The target was an acyl carrier protein from Bacillaceae.

Target sequence: MDKVFIKIINTYLQEELCFDTKDTDLKELGLDSLASIELLLELEEMYDITFPDELLTEDTFSSGSNLWGVLNNLKENSEAS

Starting nanobody, numbered sequentially along its chain: QVQLQESGGGSVQAGGSLTLSCAASGYTYDLRAIGWFRQAPGKENEGVAAISTRKGPTTYADSVKGRFTISRDNAKDTVYLRMNSLKPEDTAIYYCASRRYDREYPNGPRYWGQGTQVTVSS

Predicted starting complex, target first:
């Protein structure tokens, strides 16, 4: 996951997302319901993507790694063709 | 310069329903999301639900999924929390909260309403 993503997500967490916490549930790092929405909207603007409703699941927010994976797949699909 | 005002609280028996409203006023165009939080006596404040003020998702705490529904009006000035199948453990002061979006300072302070009491008796 890239440095911009890490910087953005860390503004919404109480504990740092880093290599040691990349698989920790984001709720355990301090991400609440409101911050979750704010984070998604900032990522959509920064990466020029849209999160489809079907990808906004508890599993997507189960770790920073999972969220990055979903985001990166959306980036690659928008750049295809 | 943003004011949030909750309404719709009250007393209801277990299994009952209430709908809360959060009216946002003032300079609201920078608000990206509005959330509901609650604080029961002797407990910490917990997030309940949140909704985007633009097109986008909603989120819910696990404890209220399937029972509570968050929605907003078309003007994005009022957010509603419909609470069904209420339980005594839902008794709390309910607050709505938001944050002004600023790309340079995205983790700025939240605006909070005054709170509305919800009491669920068995």

Every structure and outcome described here, including any statement about binding, came from computational prediction rather than measurement.

## Variant 1

Replacing nanobody Gly35 in CDR1 with Tyr and Arg110 in CDR3 with Ile scored far below the starting design, which remained the current lead. Gly35 had only grazed target Leu34, while Arg110 had rested against that leucine and formed a salt bridge with target Asp32. No reliable pose emerged, so crowding by the new ring and loss of the charge pair were only possible causes.

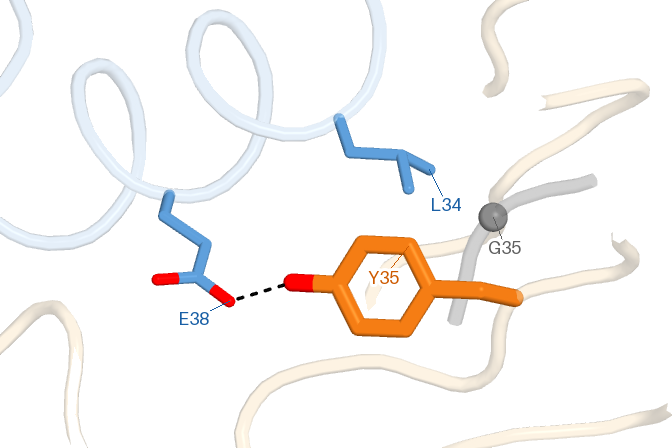
Gly35 to Tyr near target Leu34 and Glu38, with the old side chain gray, the new one orange and target residues blue. In every panel, a dashed line is a polar contact in that particular model; some don't hold up in repeat predictions, and the text doesn't count them.

## Variant 2

Ser52 to Ala in CDR2, with Arg110 to Tyr, came out ahead in the prediction and became the current lead. Ala52 settled against target Leu41, which the serine had hardly reached. Tyr110 exchanged the salt bridge to target Asp32 for a hydrogen bond and kept the contact with Leu34. A tyrosine plausibly suited this spot by offering a hydroxyl to the acid and a ring to the leucine, though either replacement could have supplied the gain.

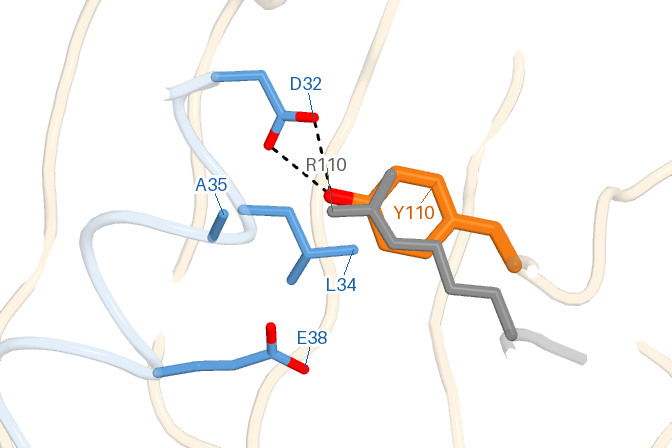
Arg110 to Tyr beside target Asp32, Leu34, Ala35 and Glu38.

## Variant 3

Gly35 to Ser and, in CDR3, Pro106 to Val were predicted to be very harmful and were dropped. Pro106 had lain against target Thr11 and Tyr12, but the variant could not be placed with confidence. Both variants that gave position 35 a side chain had now lost the pose, suggesting a need for glycine, although each carried a second replacement.

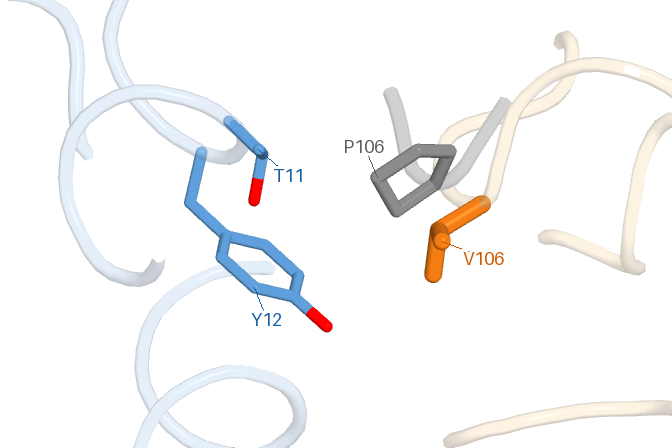
Pro106 to Val near target Thr11 and Tyr12, with the variant laid onto the earlier design's pose.

## Variant 4

With Pro57 to His in CDR2 and Tyr110 to Val, the design was inferior by the score, and the lead stood. His57 hydrogen-bonded to target Glu44 and Asp53 and still touched Leu56, but gave up the proline's packing on Ile37 and Leu40. Val110 made no lasting contact. The new polar bonds apparently did not make up for what was lost at the two sites.

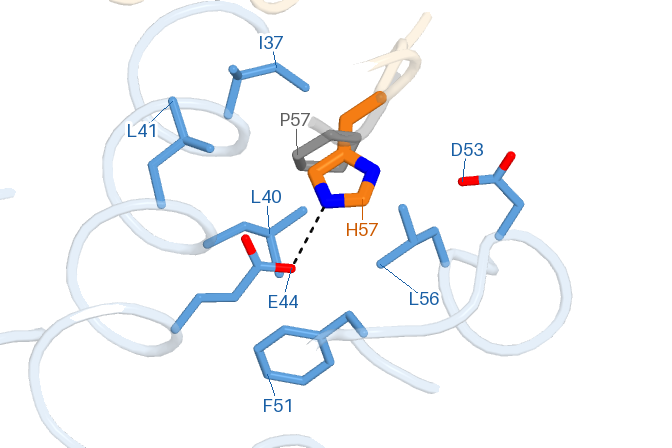
Pro57 to His among target Ile37, Leu40, Glu44, Asp53 and Leu56.

## Variant 5

Ile34 to Val in CDR1 and Thr59 to Phe in CDR2 scored about level with the current lead and were not kept. Nanobody position 34 stayed at the edge of the interface. Phe59 gave up a hydrogen bond to the backbone of target Ser33 and spread over Ser33, Ile37, Glu58 and Phe61. Nanobody Ala50 meanwhile lost its hold on target Ser33 and Leu34, perhaps cancelling the benefit.

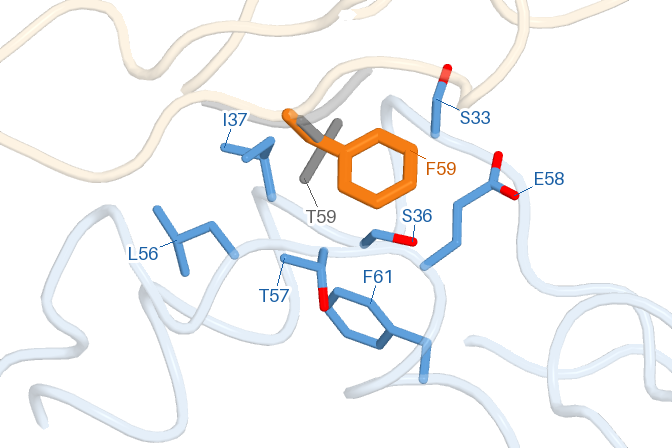
Thr59 to Phe near target Ser33, Ile37, Glu58 and Phe61.

## Variant 6

Pro57 to Met together with Thr59 to Leu proved superior by the score, and both were carried forward. Met57 kept the proline's contacts with target Ile37, Leu40 and Leu56 and added Leu41. Leu59 lost the backbone hydrogen bond but lay against target Ile37, Leu56, Thr57 and Phe61. Flexible aliphatic side chains seemed to fit this largely nonpolar patch well. Nearby, nanobody Lys55 gained a salt bridge to target Glu44.

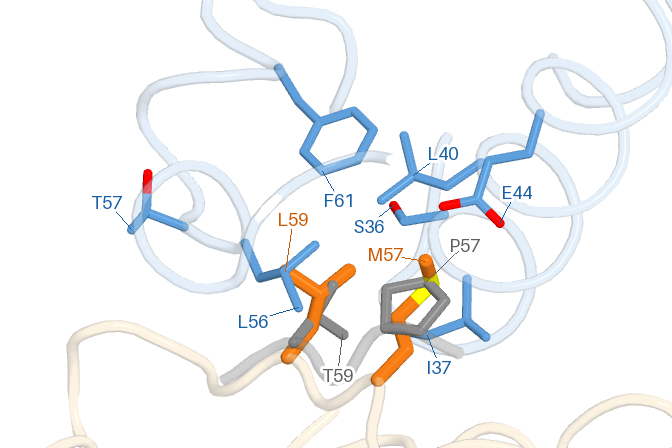
Pro57 to Met and Thr59 to Leu with target Ile37, Leu40, Leu56, Thr57 and Phe61.

## Variant 7

Two CDR3 replacements, Asn107 to Leu and Tyr110 to Phe, came out behind in the prediction and were set aside. Leu107 traded the asparagine's hydrogen bond to the backbone of target Thr11 for packing on Tyr12 and Leu13. Phe110 still met target Leu34 but, lacking a hydroxyl, let go of Asp32. Either lost bond might have mattered, even though nanobody Arg99 now paired with that aspartate.

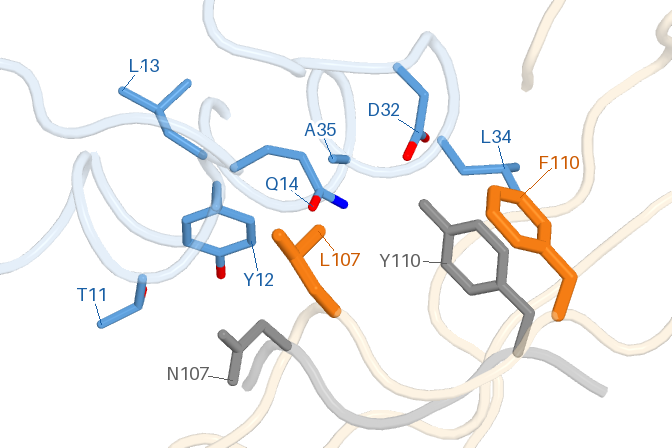
Asn107 to Leu and Tyr110 to Phe near target Thr11, Tyr12, Leu13, Asp32 and Leu34.

## Variant 8

Ala50 to Pro and Thr58 to Arg, both in CDR2, were predicted to be helpful, giving a new current lead. Pro50 retained the contacts with target Ser33 and Leu34 and also reached Ile37, probably covering that helix more fully. Arg58, like the threonine, only brushed the target, though its added positive charge may have suited so acidic a protein. Nanobody Asn107 shifted from target Thr11 to Tyr12, losing its backbone hydrogen bond.

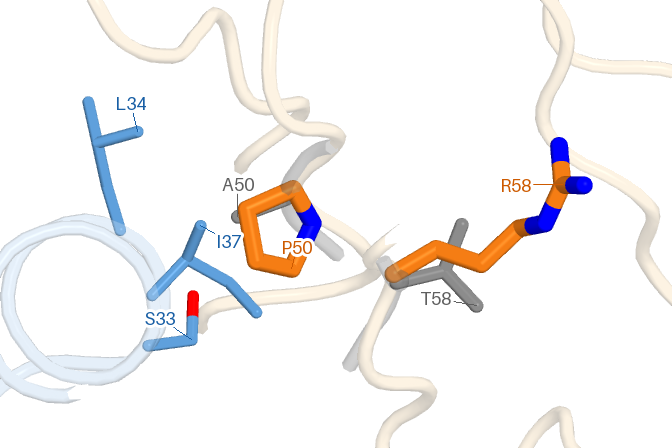
Ala50 to Pro and Thr58 to Arg, shown with target Ser33, Leu34 and Ile37.

## Variant 9

Returning Pro50 to Ala and Leu59 to Thr scored far below the current lead, so proline and leucine stayed. Ala50 no longer reached target Ile37. Thr59 recovered its hydrogen bond to the backbone of target Ser33 but lost Thr57 and Phe61. Nonpolar coverage appeared to be worth more here than that bond, although nanobody Arg32 also lost a salt bridge to target Glu42.

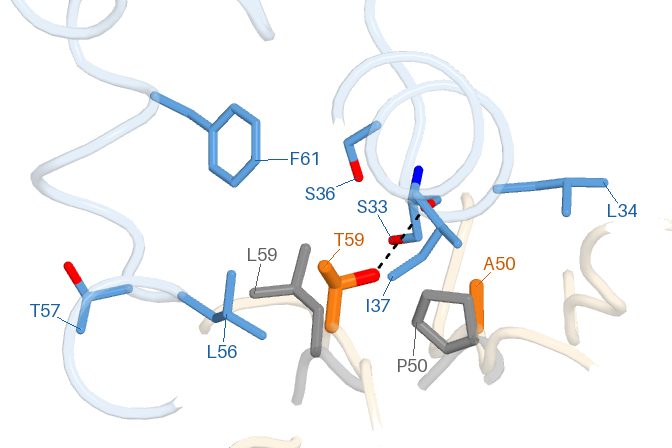
Leu59 to Thr and Pro50 to Ala near target Ser33, Leu34, Ile37, Thr57 and Phe61.

## Variant 10

Lys55 to Ser in CDR2 and Tyr105 to Arg in CDR3 were predicted to be harmless, but brought no gain and were not adopted. Ser55 lost the salt bridge to target Glu44, and neither residue at 105 held a steady contact. That bridge therefore looked dispensable, perhaps because exposed charge pairs compete with water.

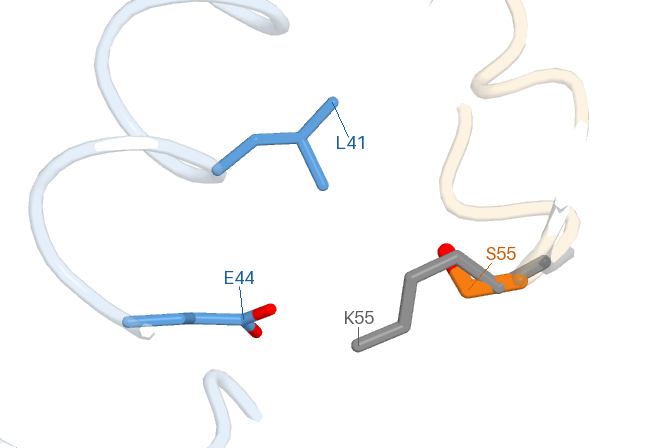
Lys55 to Ser near target Leu41 and Glu44.

## Variant 11

Arg32 to Lys in CDR1, paired with Pro106 to Glu, was inferior by the score and was discarded. Arg32 had lain on target Leu41 while bridging to both Glu42 and Glu45, a span that suits a broad guanidinium group. Lys32 merely rested against target Glu38. Glu106 lost the proline's packing on target Thr11 and Tyr12 and brought negative charge to an acidic partner, so either replacement could have been responsible.

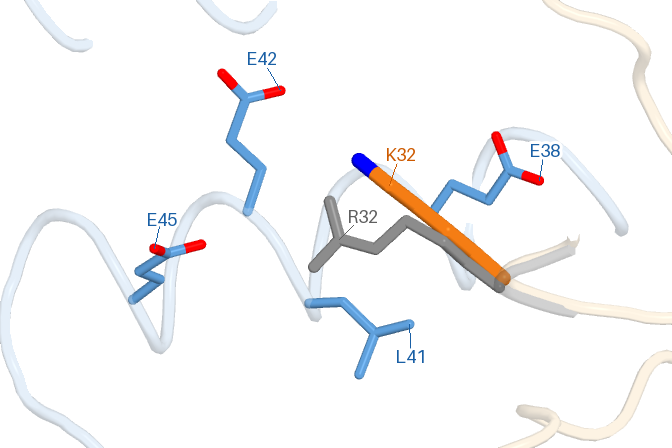
Arg32 to Lys beside target Glu38, Leu41, Glu42 and Glu45.

## Variant 12

Arg58 to Leu with Arg99 to Lys in CDR3 came out far behind in the prediction, and the lead kept both arginines. The direct contacts did not explain this, since Lys99 preserved the packing and salt bridge with target Glu38 and position 58 stayed peripheral. The cost may have been indirect, as nanobody Arg32 and Tyr101 both lost their bonds to target Glu42.

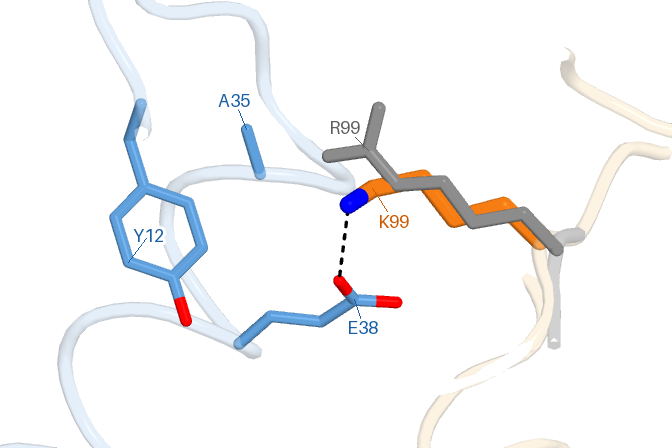
Arg99 to Lys near target Tyr12, Ala35 and Glu38.

## Variant 13

Pro50 to Phe and Arg99 to Tyr were predicted to be severely harmful and went no further. The model gave no dependable pose. A phenyl ring may have been too large where the proline met target Ser33, Leu34 and Ile37, and tyrosine could not have supplied the charge that paired with target Glu38.

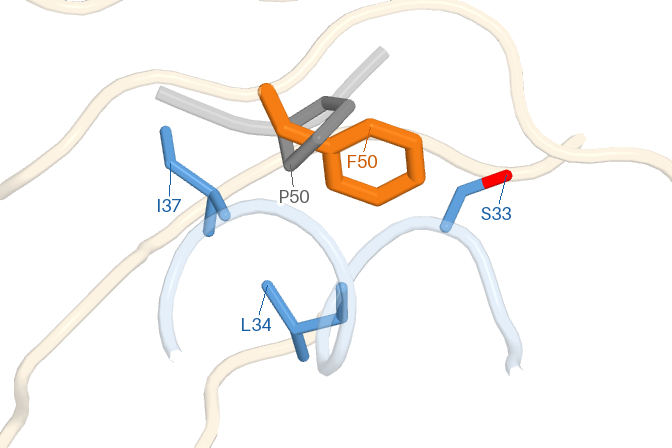
Pro50 to Phe beside target Ser33, Leu34 and Ile37.

## Variant 14

The combination of Lys55 to Tyr and Tyr110 to Val scored far below the current lead and was dropped. Tyr55 exchanged the salt bridge to target Glu44 for packing on Leu41. Val110 touched target Leu34 but not Asp32, which nanobody framework residue Phe37 also released. Because variant 10 had tolerated losing the Lys55 bridge, position 110 seemed the likelier cause.

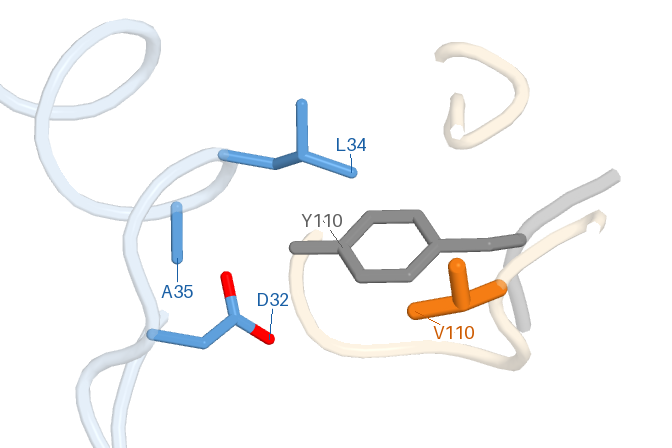
Tyr110 to Val near target Asp32, Leu34 and Ala35.

## Variant 15

Asn107 to Asp and Tyr110 to Leu made the design greatly inferior by the score, and neither was kept. Asp107 lost contact with target Tyr12 and added a charge the acidic target probably disfavored. Leu110 only skimmed target Leu34 and had no way to hydrogen-bond to Asp32, suggesting that hydrophobicity alone was not enough there.

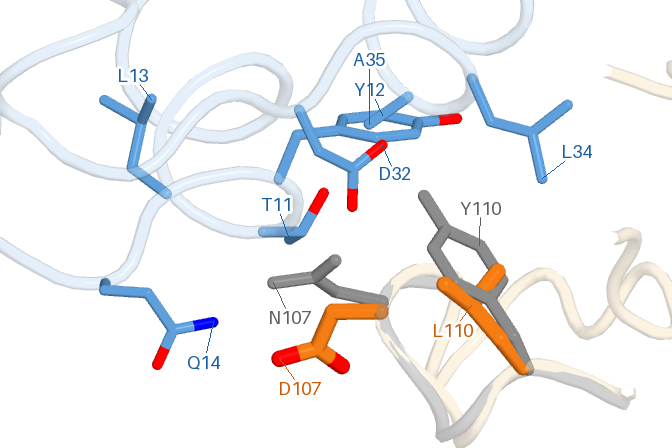
Tyr110 to Leu and Asn107 to Asp near target Thr11, Tyr12, Asp32 and Leu34.

## Variant 16

Arg58 to Gly alongside Tyr110 to Ala left the design far behind in the prediction, and the lead was unchanged. Ala110 lost target Asp32 and nearly all contact with Leu34, and nanobody Phe37 again came away from the aspartate. Gly58 was as marginal to the interface as the arginine, though it removed a positive charge and may have loosened CDR2.

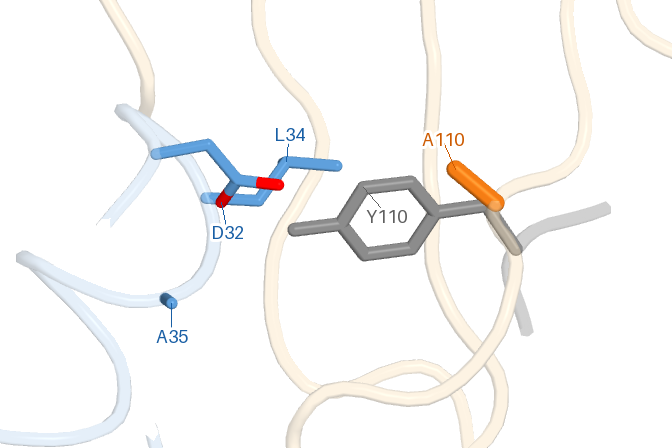
Tyr110 to Ala near target Asp32, Leu34 and Ala35.

## Variant 17

Lys55 to Arg and Arg99 to Asn were predicted to be strongly harmful and were not retained. Arg55 kept the bridge to target Glu44 and added a hydrogen bond to the backbone of Phe51. Asn99 still touched target Glu38, but with a neutral hydrogen bond in place of the salt bridge. As in variant 12, nanobody Arg32 and Tyr101 lost target Glu42, hinting that arginine at 99 helped hold this region in place.

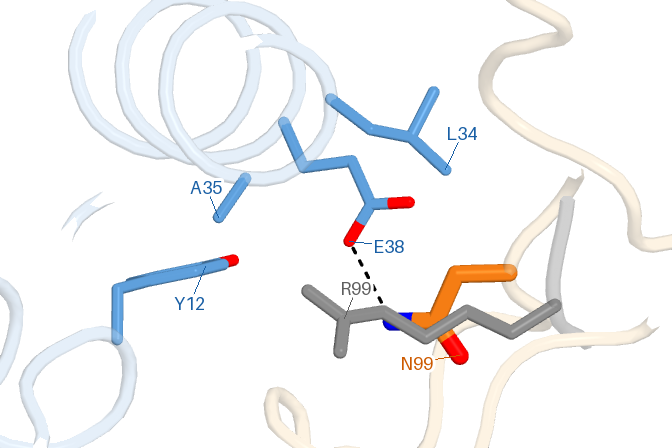
Arg99 to Asn near target Tyr12, Leu34, Ala35 and Glu38.

## What the target wanted

The best design was variant 8, which scored far above the start and had a confidently predicted interface. It carried Ala50 to Pro, Ser52 to Ala, Pro57 to Met, Thr58 to Arg, Thr59 to Leu and Arg110 to Tyr.

Final sequence: QVQLQESGGGSVQAGGSLTLSCAASGYTYDLRAIGWFRQAPGKENEGVAPIATRKGMRLYADSVKGRFTISRDNAKDTVYLRMNSLKPEDTAIYYCASRRYDREYPNGPYYWGQGTQVTVSS

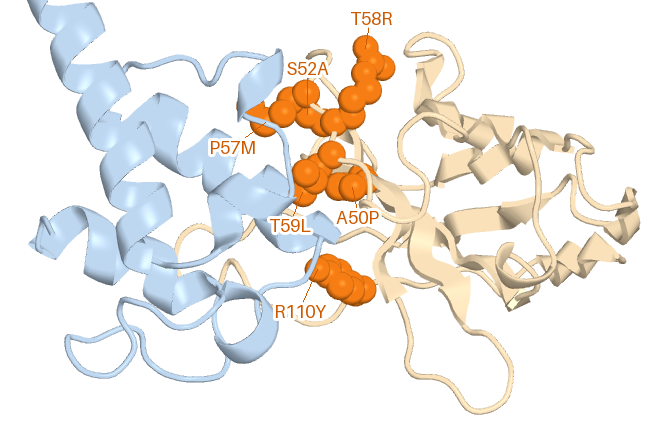
The whole final complex, with the target pale blue, the nanobody pale orange and side chains that differ from the start as orange spheres.

The predictions favored a nonpolar CDR2 surface, with compact Pro50 and Ala52 and aliphatic Met57 and Leu59 covering target Leu34, Ile37, Leu40, Leu41, Leu56 and Phe61. Around that patch they favored partners for the target's acids: nanobody Arg32 for Glu42 and Glu45, Arg99 for Glu38, and Tyr110, whose hydroxyl met Asp32 while its ring covered Leu34. Nanobody Pro106 and Asn107 completed the interface at target Thr11 and Tyr12, while positions 55 and 105 looked more tolerant.

Because replacements always came in pairs, individual assignments remained inferences. With that caveat, the predictions argued against a side chain at nanobody position 35, a bulky ring at 50, acids at 106 or 107, purely nonpolar residues at 110, and giving up the arginines at 32, 58 or 99, even for lysine at 32 or 99.